A helical minibinder against a type I restriction-modification specificity protein

The starting design was a 74-residue minibinder with two helices, the first lying along a helical stretch of its target, a type I restriction-modification DNA specificity domain-containing protein from Alphaproteobacteria. All structures and binding effects described here were computed, and none was measured.

Target: MPYRLADVCNVLSGFTARERLEEDAGGVLTIQMRDVTDSATVNPALLMKSTFGGAMERYLAGAGDVVFRSRGERNAAAYLDDRFVEPAVAVLPILILRPKAGVVPEYLAWAINRPEAQRHFDSDARGATIRMIPKASIESLVLEIPDVATQKKVAKIDALSRREAELTMELMEMRRQLIAYCLQSQIKNVPDNGKAGRK

Starting design: SSSHFSRVVLFLLKIVEIRIEKAQVLIDLFSEFNGSAESKKAIKKGLKQALKEAKEAKKVIKKEEKKADDDDDD

Residues numbered 150 and above belong to the target, and lower numbers to the binder. Val8, Phe11, Leu12 and Ile15 covered a hydrophobic patch formed by Leu167, Leu171 and Met174. Further along, Ile18 lay against Leu160, Arg19 and Lys22 paired with Glu164, and Val25, Leu26 and Leu29 covered Ile157 and Lys153.

When Arg7Leu + Val25Ser + Glu32His was introduced into the starting design, predicted binding was greatly weakened. No reliable pose emerged, but the replacements removed a nonpolar side chain from Ile157 and an acidic partner from Lys153, either of which could have mattered.

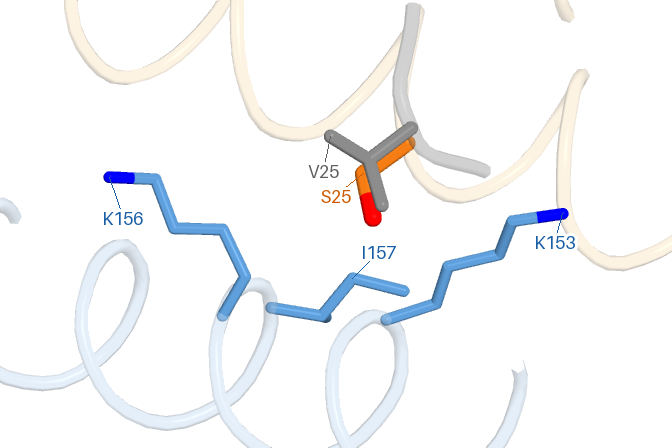
Val25Ser overlaid on the earlier pose near Lys153, Lys156 and Ile157, with the old side chain gray, the new one orange and target residues blue. Throughout, dashed lines are the polar contacts of just the one model drawn; a bond that most other predictions lack is treated as absent in the text.

Ile15Glu + Glu21Lys + Glu32Tyr was predicted to be about neutral for affinity. The binder adopted a different pose, in which Glu15 paired with Arg175 and Tyr32 lay across Lys153, Lys156, Ile157 and Leu160. These contacts perhaps offset the salt bridges lost at positions 21 and 32. The starting design was kept.

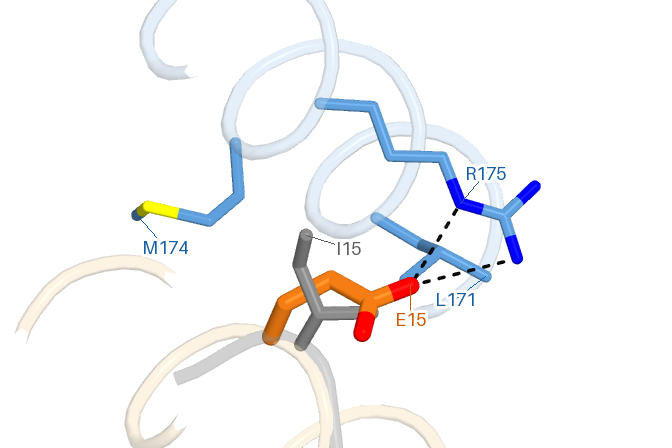
Ile15Glu near Leu171, Met174 and Arg175, with the old binder overlaid on the new pose.

Binding-wise, the Ile18Met + Lys22Gln + Leu26Met + Leu29Ala variant was predicted to be severely impaired. It could not be placed with confidence. Glutamine lacks the charge that Lys22 offered Glu164, and three neighboring hydrophobic contacts changed with it.

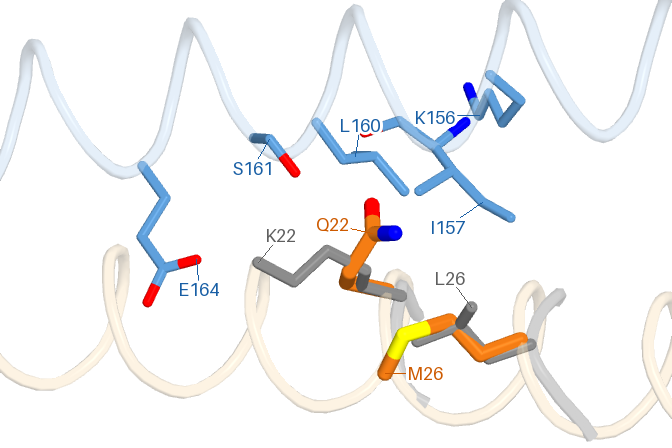
Lys22Gln and Leu26Met overlaid on the earlier pose near Ile157, Leu160, Ser161 and Glu164.

The Phe11Thr + Val25Ile + Asp69Asn variant was predicted to bind much more strongly, and became the running best. Thr11 kept Leu167 and Met174 while exchanging Glu170 for Leu171, and Val8 now reached Met174, so the smaller side chain may have let the helices fit more snugly. Ile25 added contact with Lys156, although Glu21 lost its salt bridge there. Asn69 stayed off the interface.

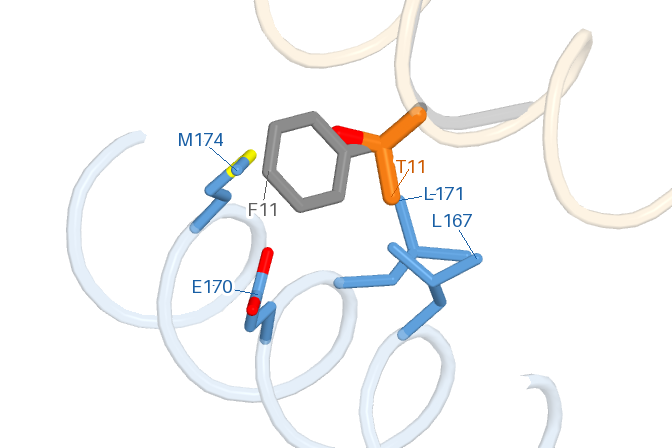
Phe11Thr beside Leu167, Glu170, Leu171 and Met174.

With Arg7Tyr + Ile18Ala + Leu29Ala introduced, predicted binding fell sharply. There was no dependable pose to inspect. Arg7 had only grazed Met174, so the likelier cost was trimming Ile18 and Leu29, which had covered the Leu160 and Lys153 regions.

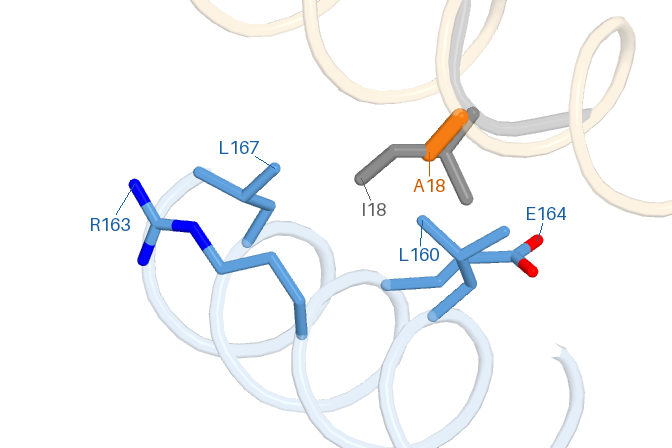
Ile18Ala overlaid on the earlier pose near Leu160, Arg163, Glu164 and Leu167.

Ser2Ile + His4Leu + Leu12Glu + Glu53Ala was affinity-enhancing in the prediction and was carried forward. Leu4 gave up the histidine's hydrogen bond to the Met174 backbone but extended its contacts from Met174 and Leu178 to Gln177 and Tyr181. Glu12 still touched Leu171 and gained a salt bridge to Arg175, which suits a position at the rim of a hydrophobic patch. Either could explain the gain; Ile2 and Ala53 made no lasting contact.

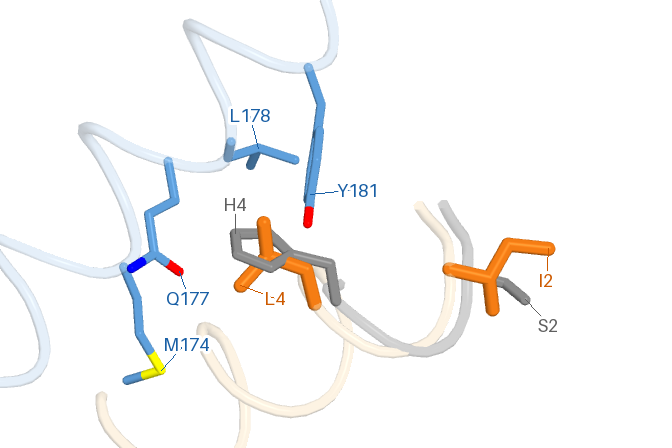
His4Leu and Ser2Ile with Met174, Gln177, Leu178 and Tyr181.

For the Ser1Asn + Ile25Val + Ala42Glu + Ala68Val variant, computed binding was essentially unchanged, and the running best stood. Asn1 rested against Tyr181. Val25 lost Lys156, but Glu21 recovered its bridge to that lysine. The tolerance for valine suggests that Phe11Thr mattered more than Val25Ile earlier, though neither was tested alone.

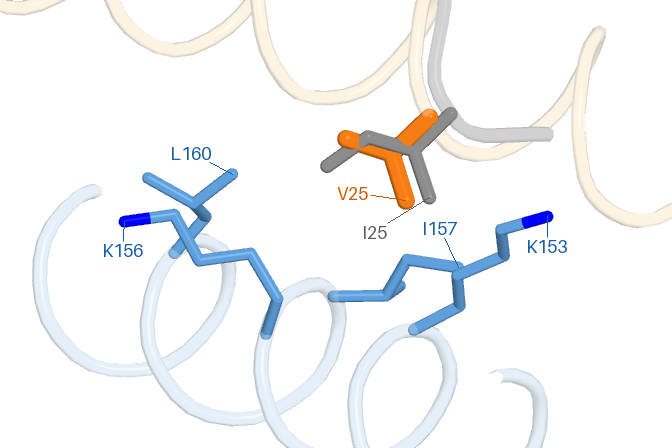
Ile25Val beside Lys153, Lys156, Ile157 and Leu160.

The Ile18Met + Lys22Tyr + Leu29Ile variant was expected to bind far less strongly than the running best. Tyr22 hydrogen-bonded to Glu164 but gave up the salt bridge and the bond to Ser161. Met18 shifted from Leu160 toward Leu167, and Ile29 exchanged Thr150 for Ile157.

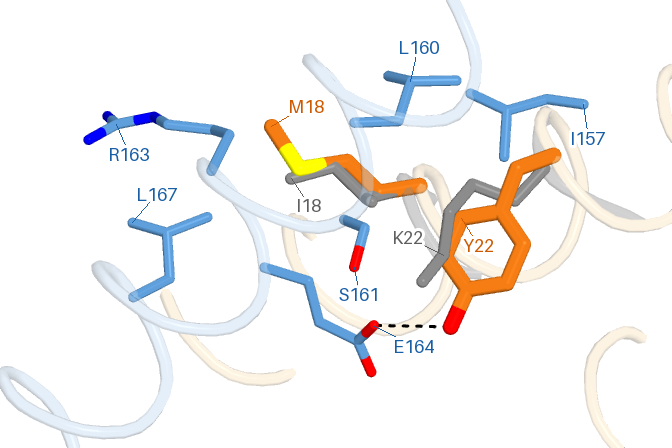
Lys22Tyr and Ile18Met near Leu160, Ser161, Arg163, Glu164 and Leu167.

Introducing Arg7Phe + Ile15Tyr + Ile18Val + Arg19Gln weakened predicted binding. Tyr15 gained a hydrogen bond to Glu164, but Gln19 could not preserve the salt bridge, and Val18 lost Arg163. Leu4, Val8 and Thr11 each lost a hydrophobic contact, as though the bulkier rings had eased that end away.

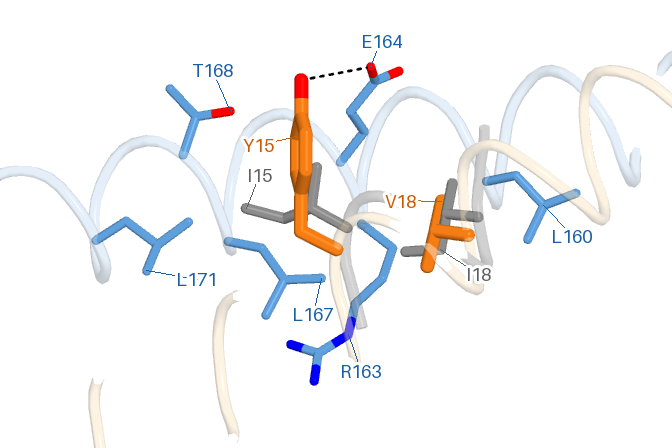
Ile15Tyr and Ile18Val near Leu160, Glu164, Leu167 and Leu171.

Leu4Trp + Glu12Trp + Lys22Trp + Leu29Asp came out as strongly affinity-reducing in the model. Despite their size, the tryptophans reached fewer partners: Trp4 lost Met174 and Gln177, Trp12 lost Arg175, and Trp22 kept only Leu160. A new bridge from Asp29 to Lys153 apparently could not compensate.

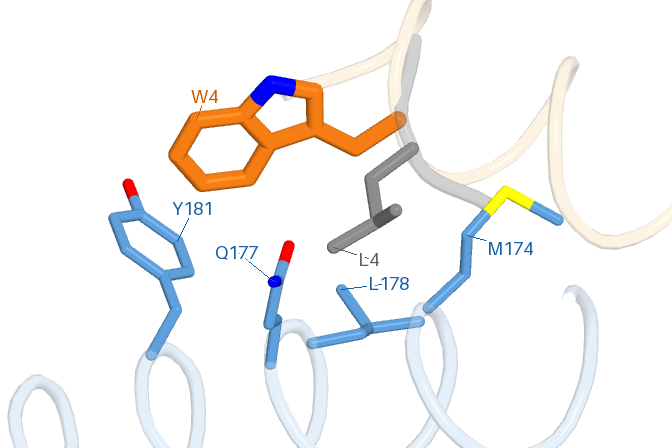
Leu4Trp beside Met174, Gln177, Leu178 and Tyr181.

Modelled binding of the Arg19Asp + Ile25Glu + Glu32Gln variant was badly impaired. Asp19 put a negative charge beside Glu164, probably turning attraction into repulsion, and Lys22 lost Ser161. Glu25 took over the Lys153 bridge from position 32, but placed an acidic side chain against hydrophobic Ile157.

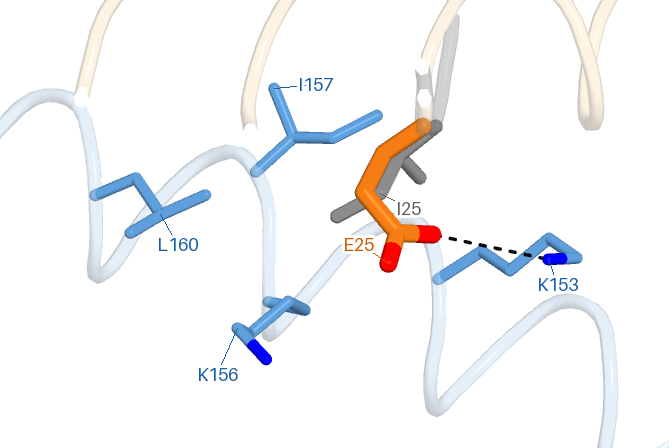
Ile25Glu beside Lys153, Lys156, Ile157 and Leu160.

The Leu4Tyr + Thr11Asp + Asp28Thr + Leu29Arg variant was predicted to bind much more weakly. No trustworthy pose was found. In the previous arrangement, Asp11 would have buried a charge among Leu167, Leu171 and Met174, and Arg29 would have faced the like-charged Lys153.

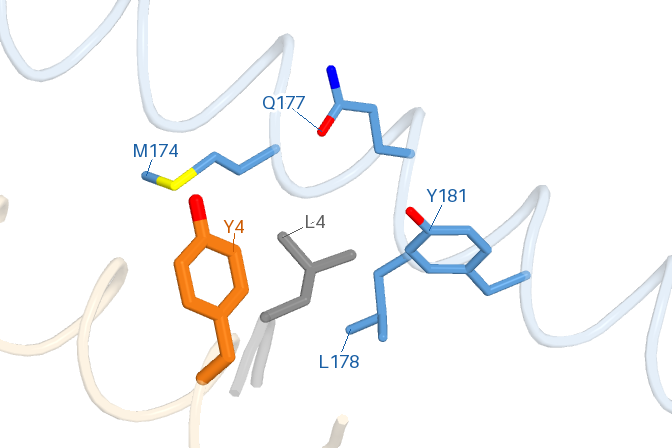
Leu4Tyr overlaid on the earlier pose near Met174, Gln177, Leu178 and Tyr181.

When Ile15Gln + Arg19Tyr + Leu29Ile + Glu32Tyr was introduced, predicted binding dropped steeply. Gln15 traded Leu167 and Leu171 for a hydrogen bond to Thr168, and Val8 also lost Leu171. The two tyrosines only brushed the target where there had been salt bridges to Glu164 and Lys153.

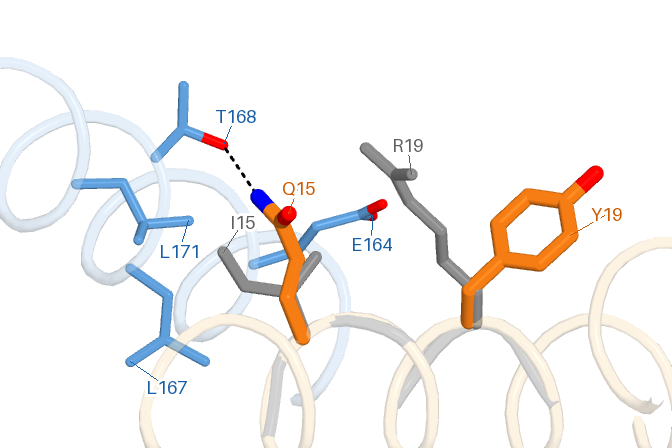
Ile15Gln and Arg19Tyr near Glu164, Leu167, Thr168 and Leu171.

Glu12Tyr + Arg19Tyr + Glu21Asp + Ile25Gln was predicted to reduce affinity. The pose shifted, and both tyrosines found broad contacts around Leu171, but their predecessors' salt bridges were gone. Leu4 left Met174, Gln177 and Leu178, Gln25 moved from Ile157 to Leu160, and Asp21 disengaged.

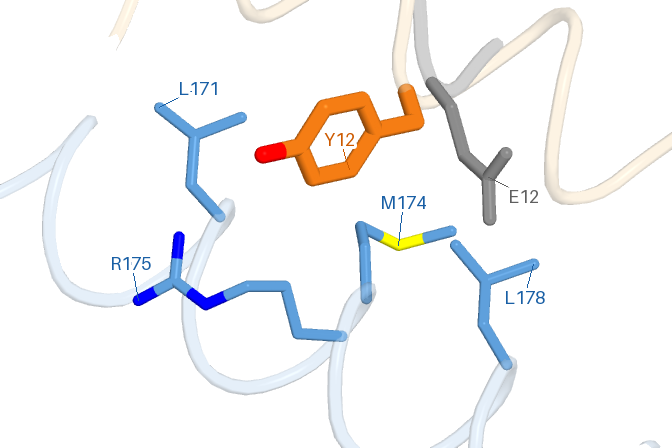
Glu12Tyr near Leu171, Met174, Arg175 and Leu178, with the old binder overlaid on the new pose.

Binding-wise, the Asp28Glu + Ala37Asp + Ala54His + Asp72Ala variant was predicted to be improved, and it became the running best. Asp28 had scarcely reached Lys153, whereas glutamate, one methylene longer, formed a salt bridge. That is the simplest explanation, although the other replacements, all on the second helix and without stable target contacts, may have acted indirectly.

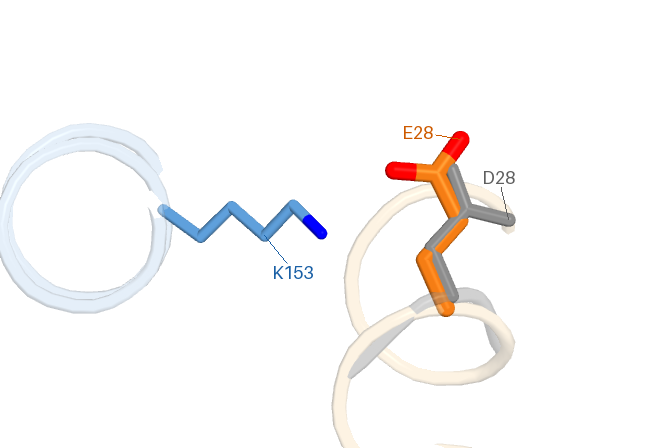
Asp28Glu beside Lys153.

The Val8Ile + Ile15Thr + Lys22Tyr + Glu32His variant was computed to bind far less strongly than the running best. Ile8 moved from Leu171 toward Arg175 and Leu178, and Thr15 only skimmed the leucines that isoleucine had covered. Tyr22 again offered Glu164 a hydrogen bond in place of a charge, and His32 lost the Lys153 bridge.

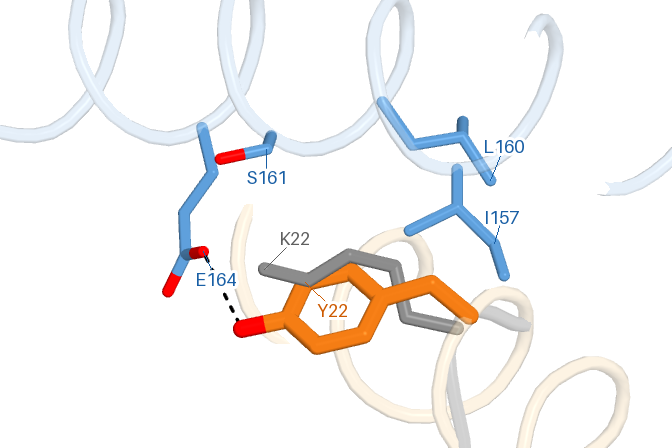
Lys22Tyr beside Ile157, Leu160, Ser161 and Glu164.

With Glu12Arg + Arg19Ser + Glu21His + Ile25Val, predicted binding was greatly weakened. Arg12 brought a positive charge close to Arg175, Ser19 kept only a hydrogen bond to Glu164, and His21 hardly met Leu160. Since Val25 had been tolerated before, the charge changes were the likelier cause.

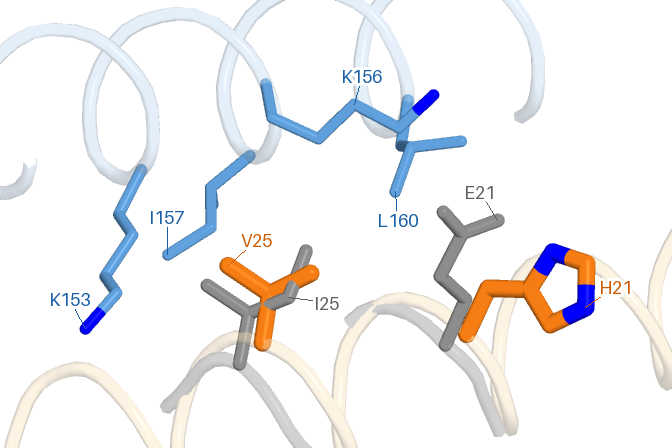
Ile25Val and Glu21His near Lys153, Lys156, Ile157 and Leu160.

Glu21Pro + Glu28Leu + Leu29Phe was predicted to cost a great deal of affinity. Leu28 lost the bridge to Lys153, while Pro21 and Phe29 kept their predecessors' partners. Those contacts hardly explain so large a drop, but a mid-helix proline, lacking a backbone NH, may have distorted the binding helix.

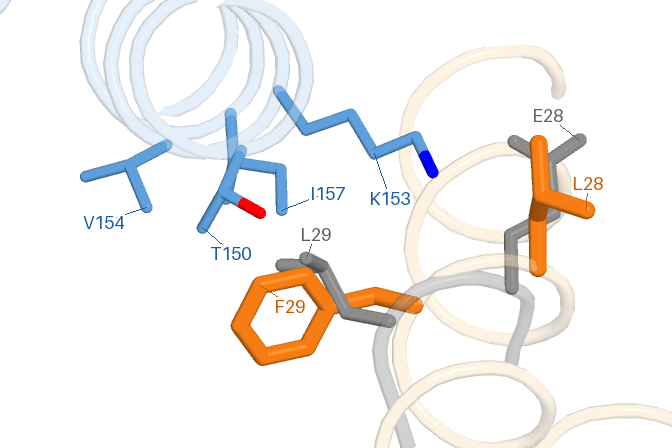
Leu29Phe and Glu28Leu near Thr150, Lys153, Val154 and Ile157.

The best design overall combined the three sets of replacements introduced with Phe11Thr, His4Leu and Asp28Glu. It had a confidently modelled interface and was predicted to bind far better than the start.

Final design: SISLFSRVVLTELKIVEIRIEKAQILIELFSEFNGSDESKKAIKKGLKQALKAHKEAKKVIKKEEKKANDDADD

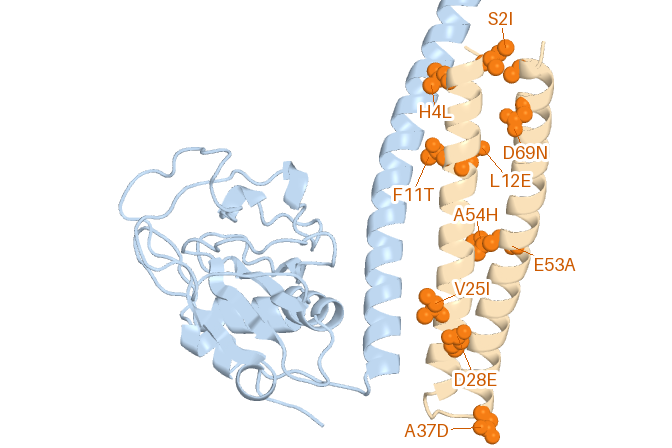
The final complex, with the target pale blue, the binder pale orange and side chains that differ from the start shown as orange spheres.

For this target, the predictions favor an unbroken helix presenting a stripe of modest-sized, mostly aliphatic side chains. Leu4 covers Leu178; Val8, Thr11 and Ile15 cover the Leu167, Leu171 and Met174 patch; Ile18 covers Leu160; and isoleucine or valine at 25, with Leu26 and Leu29, covers Ile157 and Lys153. Beside that stripe they favor long, complementary charges: Glu12 for Arg175, Arg19 and Lys22 for Glu164, and Glu28 and Glu32 for Lys153.

They disfavor like charges facing those target residues, large aromatics at 4 or 22, aspartate at 11, polar side chains at 25 and proline within the helix. Every variant that replaced Ile18, Arg19, Lys22 or Leu29 was predicted to bind worse, so these look worth preserving, though each was only ever changed alongside other positions.